Q: What surface does this antibody Fv cover on its target, a halobacterial output domain-containing protein?

Target: MTTDETPVHHGTLPEPTNLRDTLERAGIEHLDVDEERIVVIYQQAILMVTATDGQVTATQELEIELWEAAPHSTASDPESVLTSFTDELAAATGTPR

Starting Fv: VH: EVQLLESGGGLVQPGGSLRLSCAASGFTSDDPFEAWVRQAPGKGLEWVSLLFSPINFAYYADSVKGRFTISRDNSKNTLFLQMNRLRVEDTAVYFCVRSTGDFSFIFDLWGRGTLVTVSS VL: DIQMTQSPSTLSASVGDRVTMTCRASQTVRRWVAWYQQKPGKAPKLLIYQASNLYSGIPSRFSGSGSGTEFTLTISSLQPDDVATYYCQQYRKFFTFGLGTKVEIK

This is the structural model for those sequences.
């Protein structure tokens, strides 16, 4: 059955990471939802990022789900938005501060 | 103590418009999740629209997308629902709701509701 | 879209009975389920969040359990004040309410 289920990425970060601090450093707009989840605005899309092995302040395992595509998203592949965000997040984890 | 009060309901013909307001009285400072939930007479609850105020994100149920617009006036601590091209199926009590003191989508604060009747 | 299916639609019981109602999600919502109580003519009231956490001020006779796709609300000893319709809600992805279970006294 073909569905319009939201794409989901699973990611492993190189080390236990404070996700909130990392998003702040990357300048990525976000809002805490609860201890395990942060909602993120990325390229005008809405993503839900879930820490699956801990809390958003100390996690290495993530689930990233597209909640709402950007307004002109018919030209953009939902998987490419998730991949781009995942790559940018991983790069930001390596940034010292 | 925060209280929510909806207003703007009433009788309207199909194709008409109404604007609902939800004024918050009392202190609220960091309730980032506000929504409208409706209930048709004798039926269950249905979410209508969601506003994440800090990130200016609005989302809508498919049944109302393109016809309803959620917005907020921060200076008056008031949530709005602009309802256009109303249909008989939109007849319901409309509740405004908030999530307070929590980092989740749990709505622990509900208004009393305002009735919208769409009828010829 | 995640659908929430509640059963039974109506439940009749005597004061003092243990009452159980269920909610099934069409896909996993892990533990992100809330339960609400609504009395006629009133707004809903939050009872349970995260499947099993009792909200502040709610009597301890209310309890919730479950994870994944199957969830249960239990009233350990039904009181007259508990006559109401009960709704489950998933909040894993936005919100979806069940259609409700109406609880009545025989």
């Amino acid at each position: 059955m073909t569905t319009d289920e939201t794409p989901v990425h699973h990611g492993t970060l190189p080390e236990p990471t404070n996700l909130r601090d990392t998003l702040e450093r990357a300048g990525i707009e976000h809002l805490d939802v609860d201890e395990e989840r942060i909602v993120v605005i990325y390229q005008q899309a809405i993503l839900m990022v879930t820490a699956t092995d801990g809390q958003v302040t100390a996690t290495q395992e993530l689930e990233i789900e597209l909640w709402e595509a950007a307004p002109h998203s018919t030209a953009s592949d939902p998987e490419s938005v998730l991949t781009s965000f995942t790559d940018e997040l991983a790069a930001a984890t390596g940034t010292p501060r | 103590e925060v209280q929510l009060l909806e207003s703007g309901g009433g009788l309207v013909q199909p194709g008409g418009s109404l604007r609902l307001s939800c004024a918050a009285s009392g202190f609220t400072s960091d309730d980032p999740f506000e929504a409208w939930v409706r209930q048709a007479p004798g039926k269950g609850l249905e979410w209508v629209s969601l506003l994440f105020s800090p990130i200016n994100f609005a989302y809508y149920a498919d049944s109302v997308k393109g016809r309803f617009t959620i917005s907020r006036d921060n200076s008056k601590n008031t949530l709005f629902l602009q309802m256009n091209r109303l249909r008989v199926e939109d007849t319901a009590v409309y509740f405004c709701v908030r999530s307070t003191g929590d980092f989740s989508f749990i709505f622990d604060l509900w208004g009393r509701g305002t009735l919208v009747t769409v009828s010829s | 879209d995640i659908q929430m299916t509640q059963s039974p639609s109506t439940l009749s019981a005597s004061v003092g009975d243990r009452v159980t109602m269920t909610c099934r999600a069409s896909q996993t919502v892990r533990r992100w389920v809330a339960w609400y109580q609504q009395k006629p003519g009133k707004a809903p009231k939050l009872l349970i969040y995260q499947a099993s956490n009792l909200y502040s001020g709610i009597p301890s006779r209310f309890s919730g359990s479950g994870s994944g796709t199957e969830f249960t609300l239990t009233i350990s000893s039904l009181q007259p004040d508990d006559v109401a319709t009960y709704y489950c809600q998933q909040y894993r992805k936005f919100f979806t309410f069940g259609l409700g279970t109406k609880v009545e006294i025989k």

A: Mostly strands, with a hydrophobic patch (L31, V33, I41, I46, W67) and charged residues (E36, R37, E63, E65, E68). HC and LC mark the binder's heavy and light chains, unprefixed residues are the target's, and numbering is sequential along each chain. All structures and outcomes here are computed, so experiments might disagree.

Q: HC F33 touches L31 and V33, HC P54 touches L31, and the LC Y91 backbone hydrogen-bonds to R37. How would you classify HC F33H, HC P54L and LC Y91D together: affinity-enhancing, affinity-reducing or neutral?

A: Predicted neutral, so the start remains the reference, the best design so far. LC D91 adds a salt bridge to R37, perhaps offsetting the looser packing of HC H33.

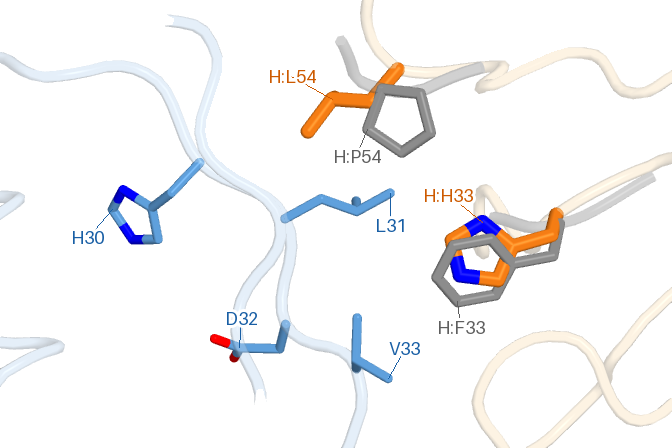
HC F33H and HC P54L near L31 and V33, with old side chains gray, new ones orange and target residues blue. Each close-up shows one of several predicted models, with close polar atoms joined by dashes; only those that persist from model to model count as bonds in the text.

Q: HC F52 rests on V39, and LC F94 on W67. If I introduce HC F52L and LC F94Y, does binding go down?

A: No, predicted binding goes up, making this the reference. HC L52 shifts to L31, while LC Y94 keeps its packing and hydrogen-bonds to W67's backbone. Either swap could be responsible.

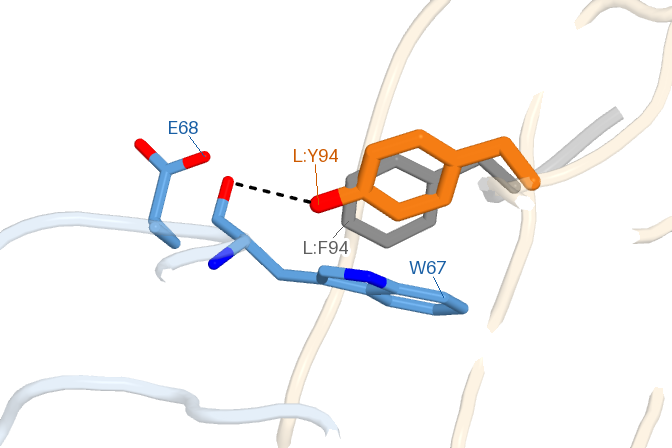
LC F94Y beside W67 and E68.

Q: HC Y59 touches E68, and HC F105 meets V33, M48 and W67. Are HC Y59V and HC F105L likely to reinforce the interaction?

A: Yes, the prediction is reinforcement, and both carry forward. HC V59 still touches E68, HC L105 keeps V33, and LC Y94 now reaches E68. Smaller side chains may let their neighbors settle closer.

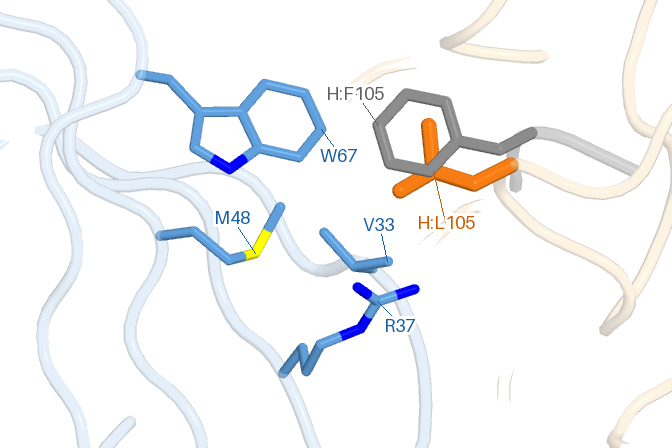
HC F105L among V33, M48 and W67.

Q: LC R92 pairs with E65 and, like LC Y91, bonds to R37 through its backbone. If we make LC Y91I and LC R92Q, plus HC F33M over L31 and V33, do we lose affinity?

A: Yes, predicted affinity falls. LC I91 keeps its backbone bond, but LC Q92 trades the salt bridge for hydrogen bonds, and HC M33 only grazes L31. Lost charge and packing probably both matter.

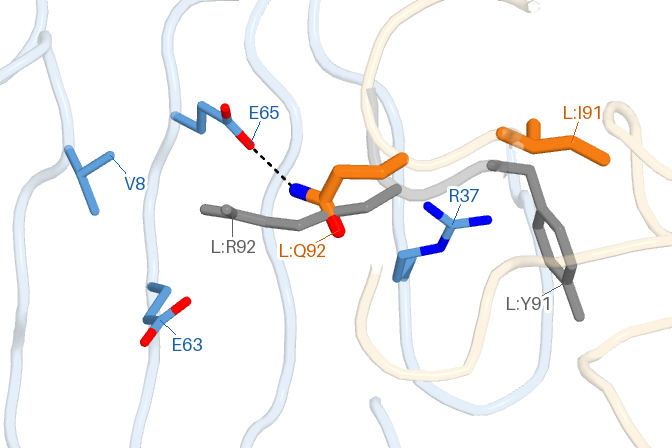
LC R92Q and LC Y91I near R37, E63 and E65.

Q: HC V59 touches E68, LC W32 lies against R37 and T50, and LC K93 contacts T6, L66 and W67. How does a variant with HC V59N, LC W32F and LC K93G classify?

A: As affinity-reducing in the model. LC F32 meets E36 and R37, but HC N59 and LC G93 have no lasting contacts. Losing the lysine's hydrogen bonds is one plausible cost.

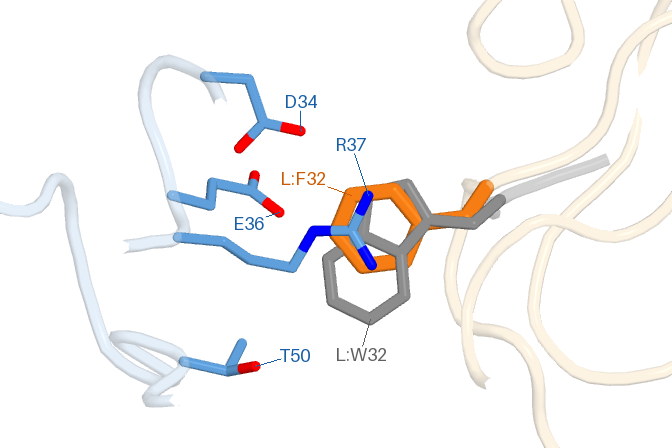
LC W32F near E36, R37 and T50.

Q: HC S104 hydrogen-bonds to V33's backbone, and LC Y94 to W67 and E68. So with HC S104H and LC Y94N, does binding go down?

A: Yes, it is predicted to drop. HC H104 merely brushes V33 and D34, and LC N94 disengages, suggesting that asparagine cannot replace a ring against W67.

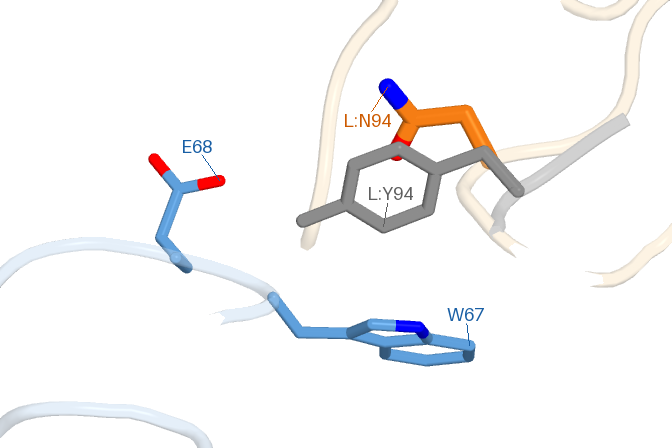
LC Y94N beside W67 and E68.

Q: Is the interaction likely to be reinforced by HC V59Y, at the E68 contact, and LC W32Y, against R37 and T50?

A: No, it is modelled as undermined. LC Y32 gains a hydrogen bond to E36 but leaves T50, and both HC Y59 and LC Y94 lose packing with E68. The restored tyrosine may fit that spot less well.

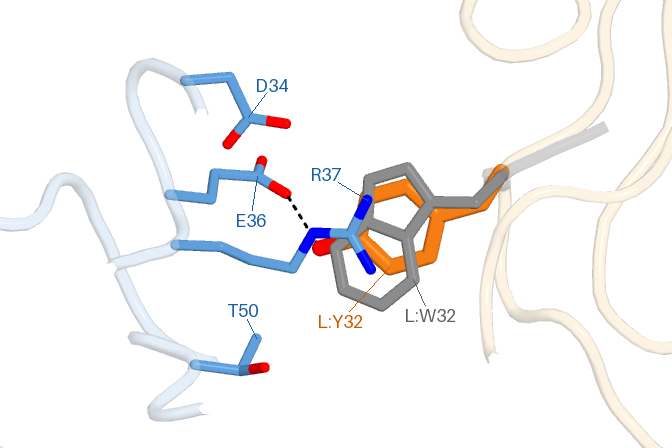
LC W32Y near E36, R37 and T50.

Q: HC V59 and LC Y94 share E68, and the tyrosine also holds W67. If we make HC V59K and LC Y94W, do we lose affinity?

A: No, computed affinity is about the same, and the reference stays. HC K59 pairs with E68 and LC W94 holds W67, possibly balancing packing lost at L31 and V33.

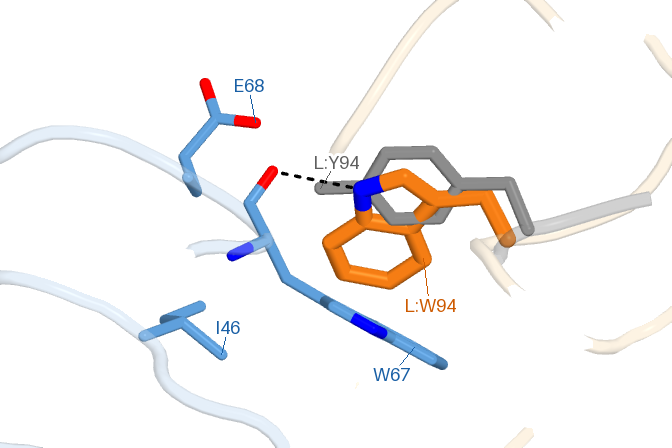
LC Y94W near I46, W67 and E68.

Q: HC F33 covers L31 and V33, HC L105 touches V33, and LC R92 engages R37 and E65. How would you classify HC F33M, HC L105I and LC R92F?

A: Strongly affinity-reducing, by prediction. HC M33 and HC I105 still meet V33, but LC F92 loses both the salt bridge and the backbone bond. A nonpolar ring probably suits this charged patch poorly.

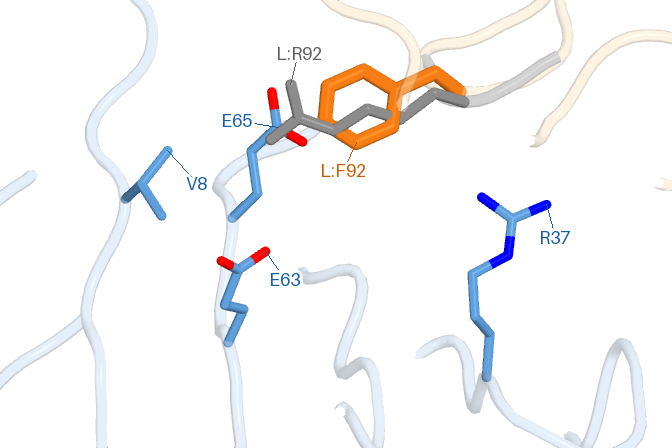
LC R92F near R37, E63 and E65.

Q: If I introduce HC F33Y, over L31 and V33, and LC Y94F, against W67 and E68, does binding go down?

A: No, predicted binding holds steady, and neither swap is kept. HC Y33 retains its packing and hydrogen-bonds to D32's backbone, while LC F94 stays on W67 without hydrogen bonds. The effects may cancel, or both hydroxyls may matter little.

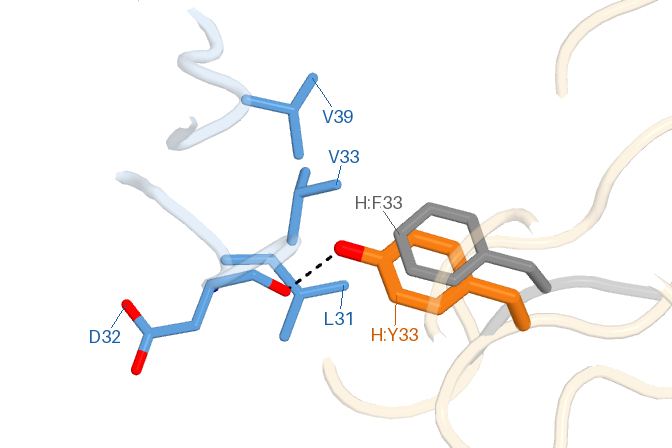
HC F33Y beside L31, D32 and V33.

Q: HC F57 touches I46 and E68, HC S104 bonds to V33, and LC R92 engages R37 and E65. Would HC F57Y, HC S104G and LC R92K reinforce the interaction?

A: Yes, it is expected to strengthen, and this becomes the reference. LC K92 bridges both E63 and E65, HC Y57 moves to I41, and HC K65 pairs with E68. The added charge pairing may outweigh the faint contact of HC G104.

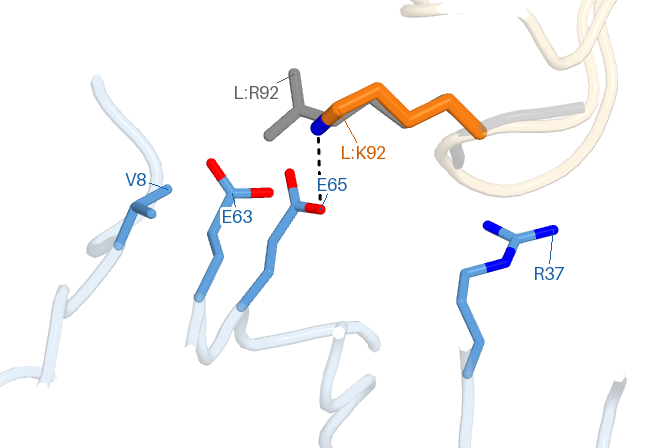
LC R92K near R37, E63 and E65.

Q: HC F33 covers L31 and V33, HC P54 meets L31, and HC A58 skims I46. With HC F33A, HC P54Y and HC A58L, do we lose affinity?

A: Yes, modelled affinity falls. HC Y54 keeps L31, but HC A33 and HC L58 make no stable contact. Alanine is probably too short to cover the hydrophobic pair.

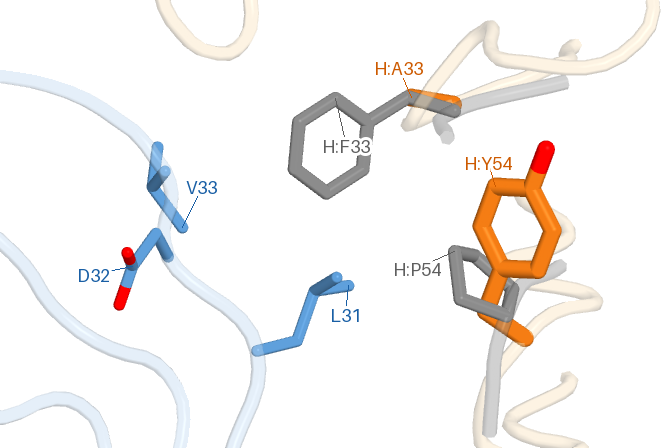
HC F33A and HC P54Y near L31 and V33.

Q: HC Y57 touches I41, LC R30 hardly reaches T52 and E63, and LC W32 lies on R37 and T50. How do HC Y57F, LC R30Y and LC W32F classify?

A: As affinity-enhancing in the prediction, giving a new reference. HC F57 returns to I46 and E68, and LC F32 keeps both contacts. LC Y30 settles against T52 and hydrogen-bonds to E63, a plausible but unisolated source of the gain.

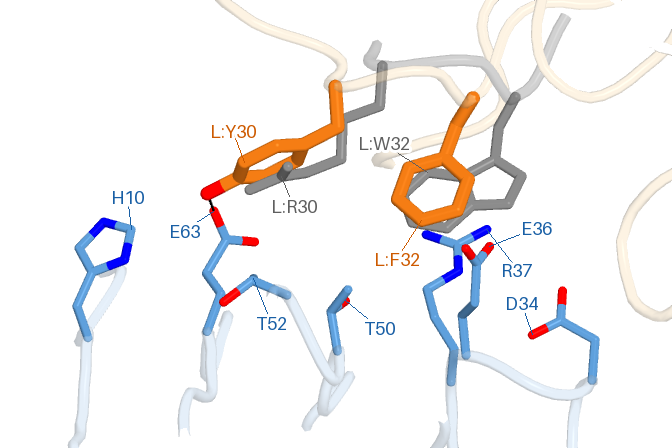
LC W32F and LC R30Y near R37, T50, T52 and E63.

Q: LC R31 pairs with E36, and LC K93 contacts T6, E65, L66 and W67. So if I introduce LC R31K and LC K93N, does binding go down?

A: Yes, computed binding drops. LC K31 loses E36 despite keeping its charge, and LC N93 bonds to T6 and E65 but leaves L66 and W67. Both may lack the necessary reach.

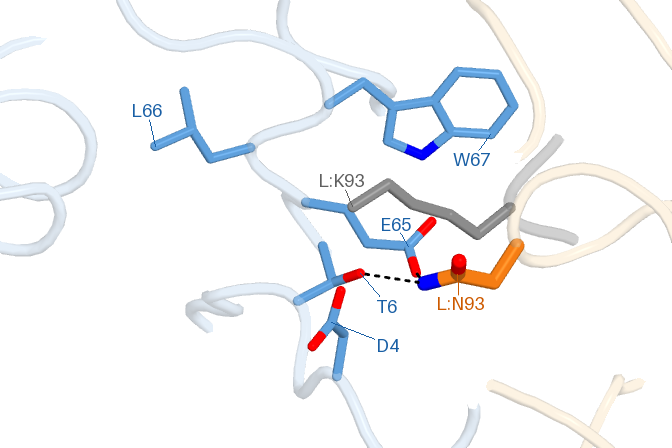
LC K93N among T6, E65, L66 and W67.

Q: HC L50 grazes W67, HC L52 touches L31, and LC Y94 holds W67. Are HC L50H, HC L52Y and LC Y94I likely to reinforce the interaction?

A: No, they are predicted to undermine it severely. HC Y52 adds V39, but HC H50 and LC I94 scarcely reach W67, and HC L105 loses it too. Uncovering that tryptophan is a likely cause.

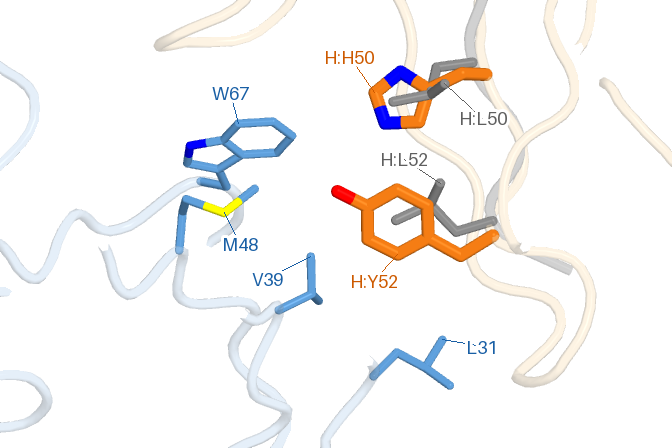
HC L52Y and HC L50H near L31, V39 and W67.

Q: The LC Y91 backbone bonds to R37, and LC K93 spans T6, E65, L66 and W67. If we make LC Y91N and LC K93N, do we lose affinity?

A: Yes, affinity is expected to fall. LC N91 adds a bond to R37, but LC K92 loses its own. LC N93 again gives up L66 and W67, suggesting that lysine's long chain matters.

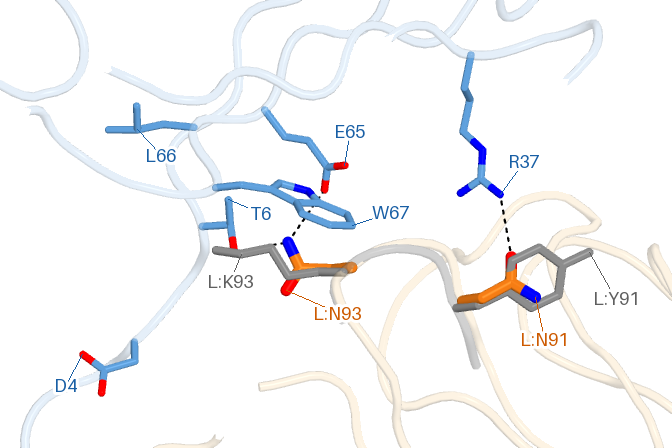
LC K93N and LC Y91N near T6, R37, E65 and W67.

Q: LC K92 bridges E63 and E65, and LC Y94 rests on W67 and bonds to its backbone. How would you classify LC K92L with LC Y94W?

A: Sharply affinity-reducing, as modelled. LC L92 keeps only the backbone bond to R37, and LC W94 only its packing. Since an earlier variant tolerates LC Y94W, the lost salt bridges are the likelier cause.

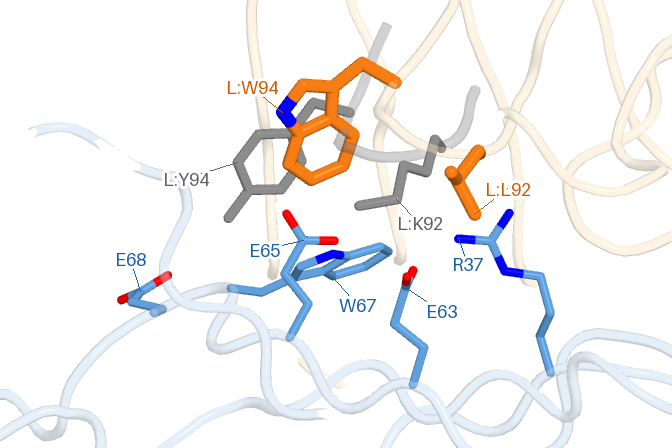
LC K92L and LC Y94W near E63, E65 and W67.

Q: Which design is best overall?

A: The last reference, predicted to bind far better than the start, with a confidently modelled interface. It carries HC F52L, HC Y59V, HC S104G, HC F105L, LC R30Y, LC W32F, LC R92K and LC F94Y.

Final Fv: VH: EVQLLESGGGLVQPGGSLRLSCAASGFTSDDPFEAWVRQAPGKGLEWVSLLLSPINFAVYADSVKGRFTISRDNSKNTLFLQMNRLRVEDTAVYFCVRSTGDFGLIFDLWGRGTLVTVSS VL: DIQMTQSPSTLSASVGDRVTMTCRASQTVYRFVAWYQQKPGKAPKLLIYQASNLYSGIPSRFSGSGSGTEFTLTISSLQPDDVATYYCQQYKKYFTFGLGTKVEIK

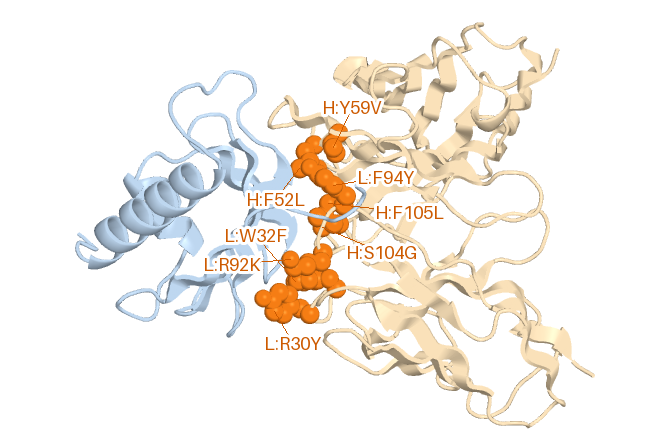
The final complex, with the target pale blue, the binder pale orange and changed side chains as orange spheres.

Q: What does this target want from a binder?

A: The swaps come in groups, so individual roles are inferred. On the hydrophobic patch, the predictions favor phenylalanine or tyrosine at HC 33 over L31 and V33, an aromatic ring at LC 94 against W67, and modest aliphatic side chains at HC 52, HC 59 and HC 105.

Among the polar residues, they favor a positive charge at LC 92 for E63 and E65, arginine at LC 31 for E36, lysine at LC 93 reaching T6, L66 and W67, and tyrosine at LC 30 against T52 and E63. They argue against neutralizing LC 92, shortening LC 93, or removing the rings at HC 33 and LC 94.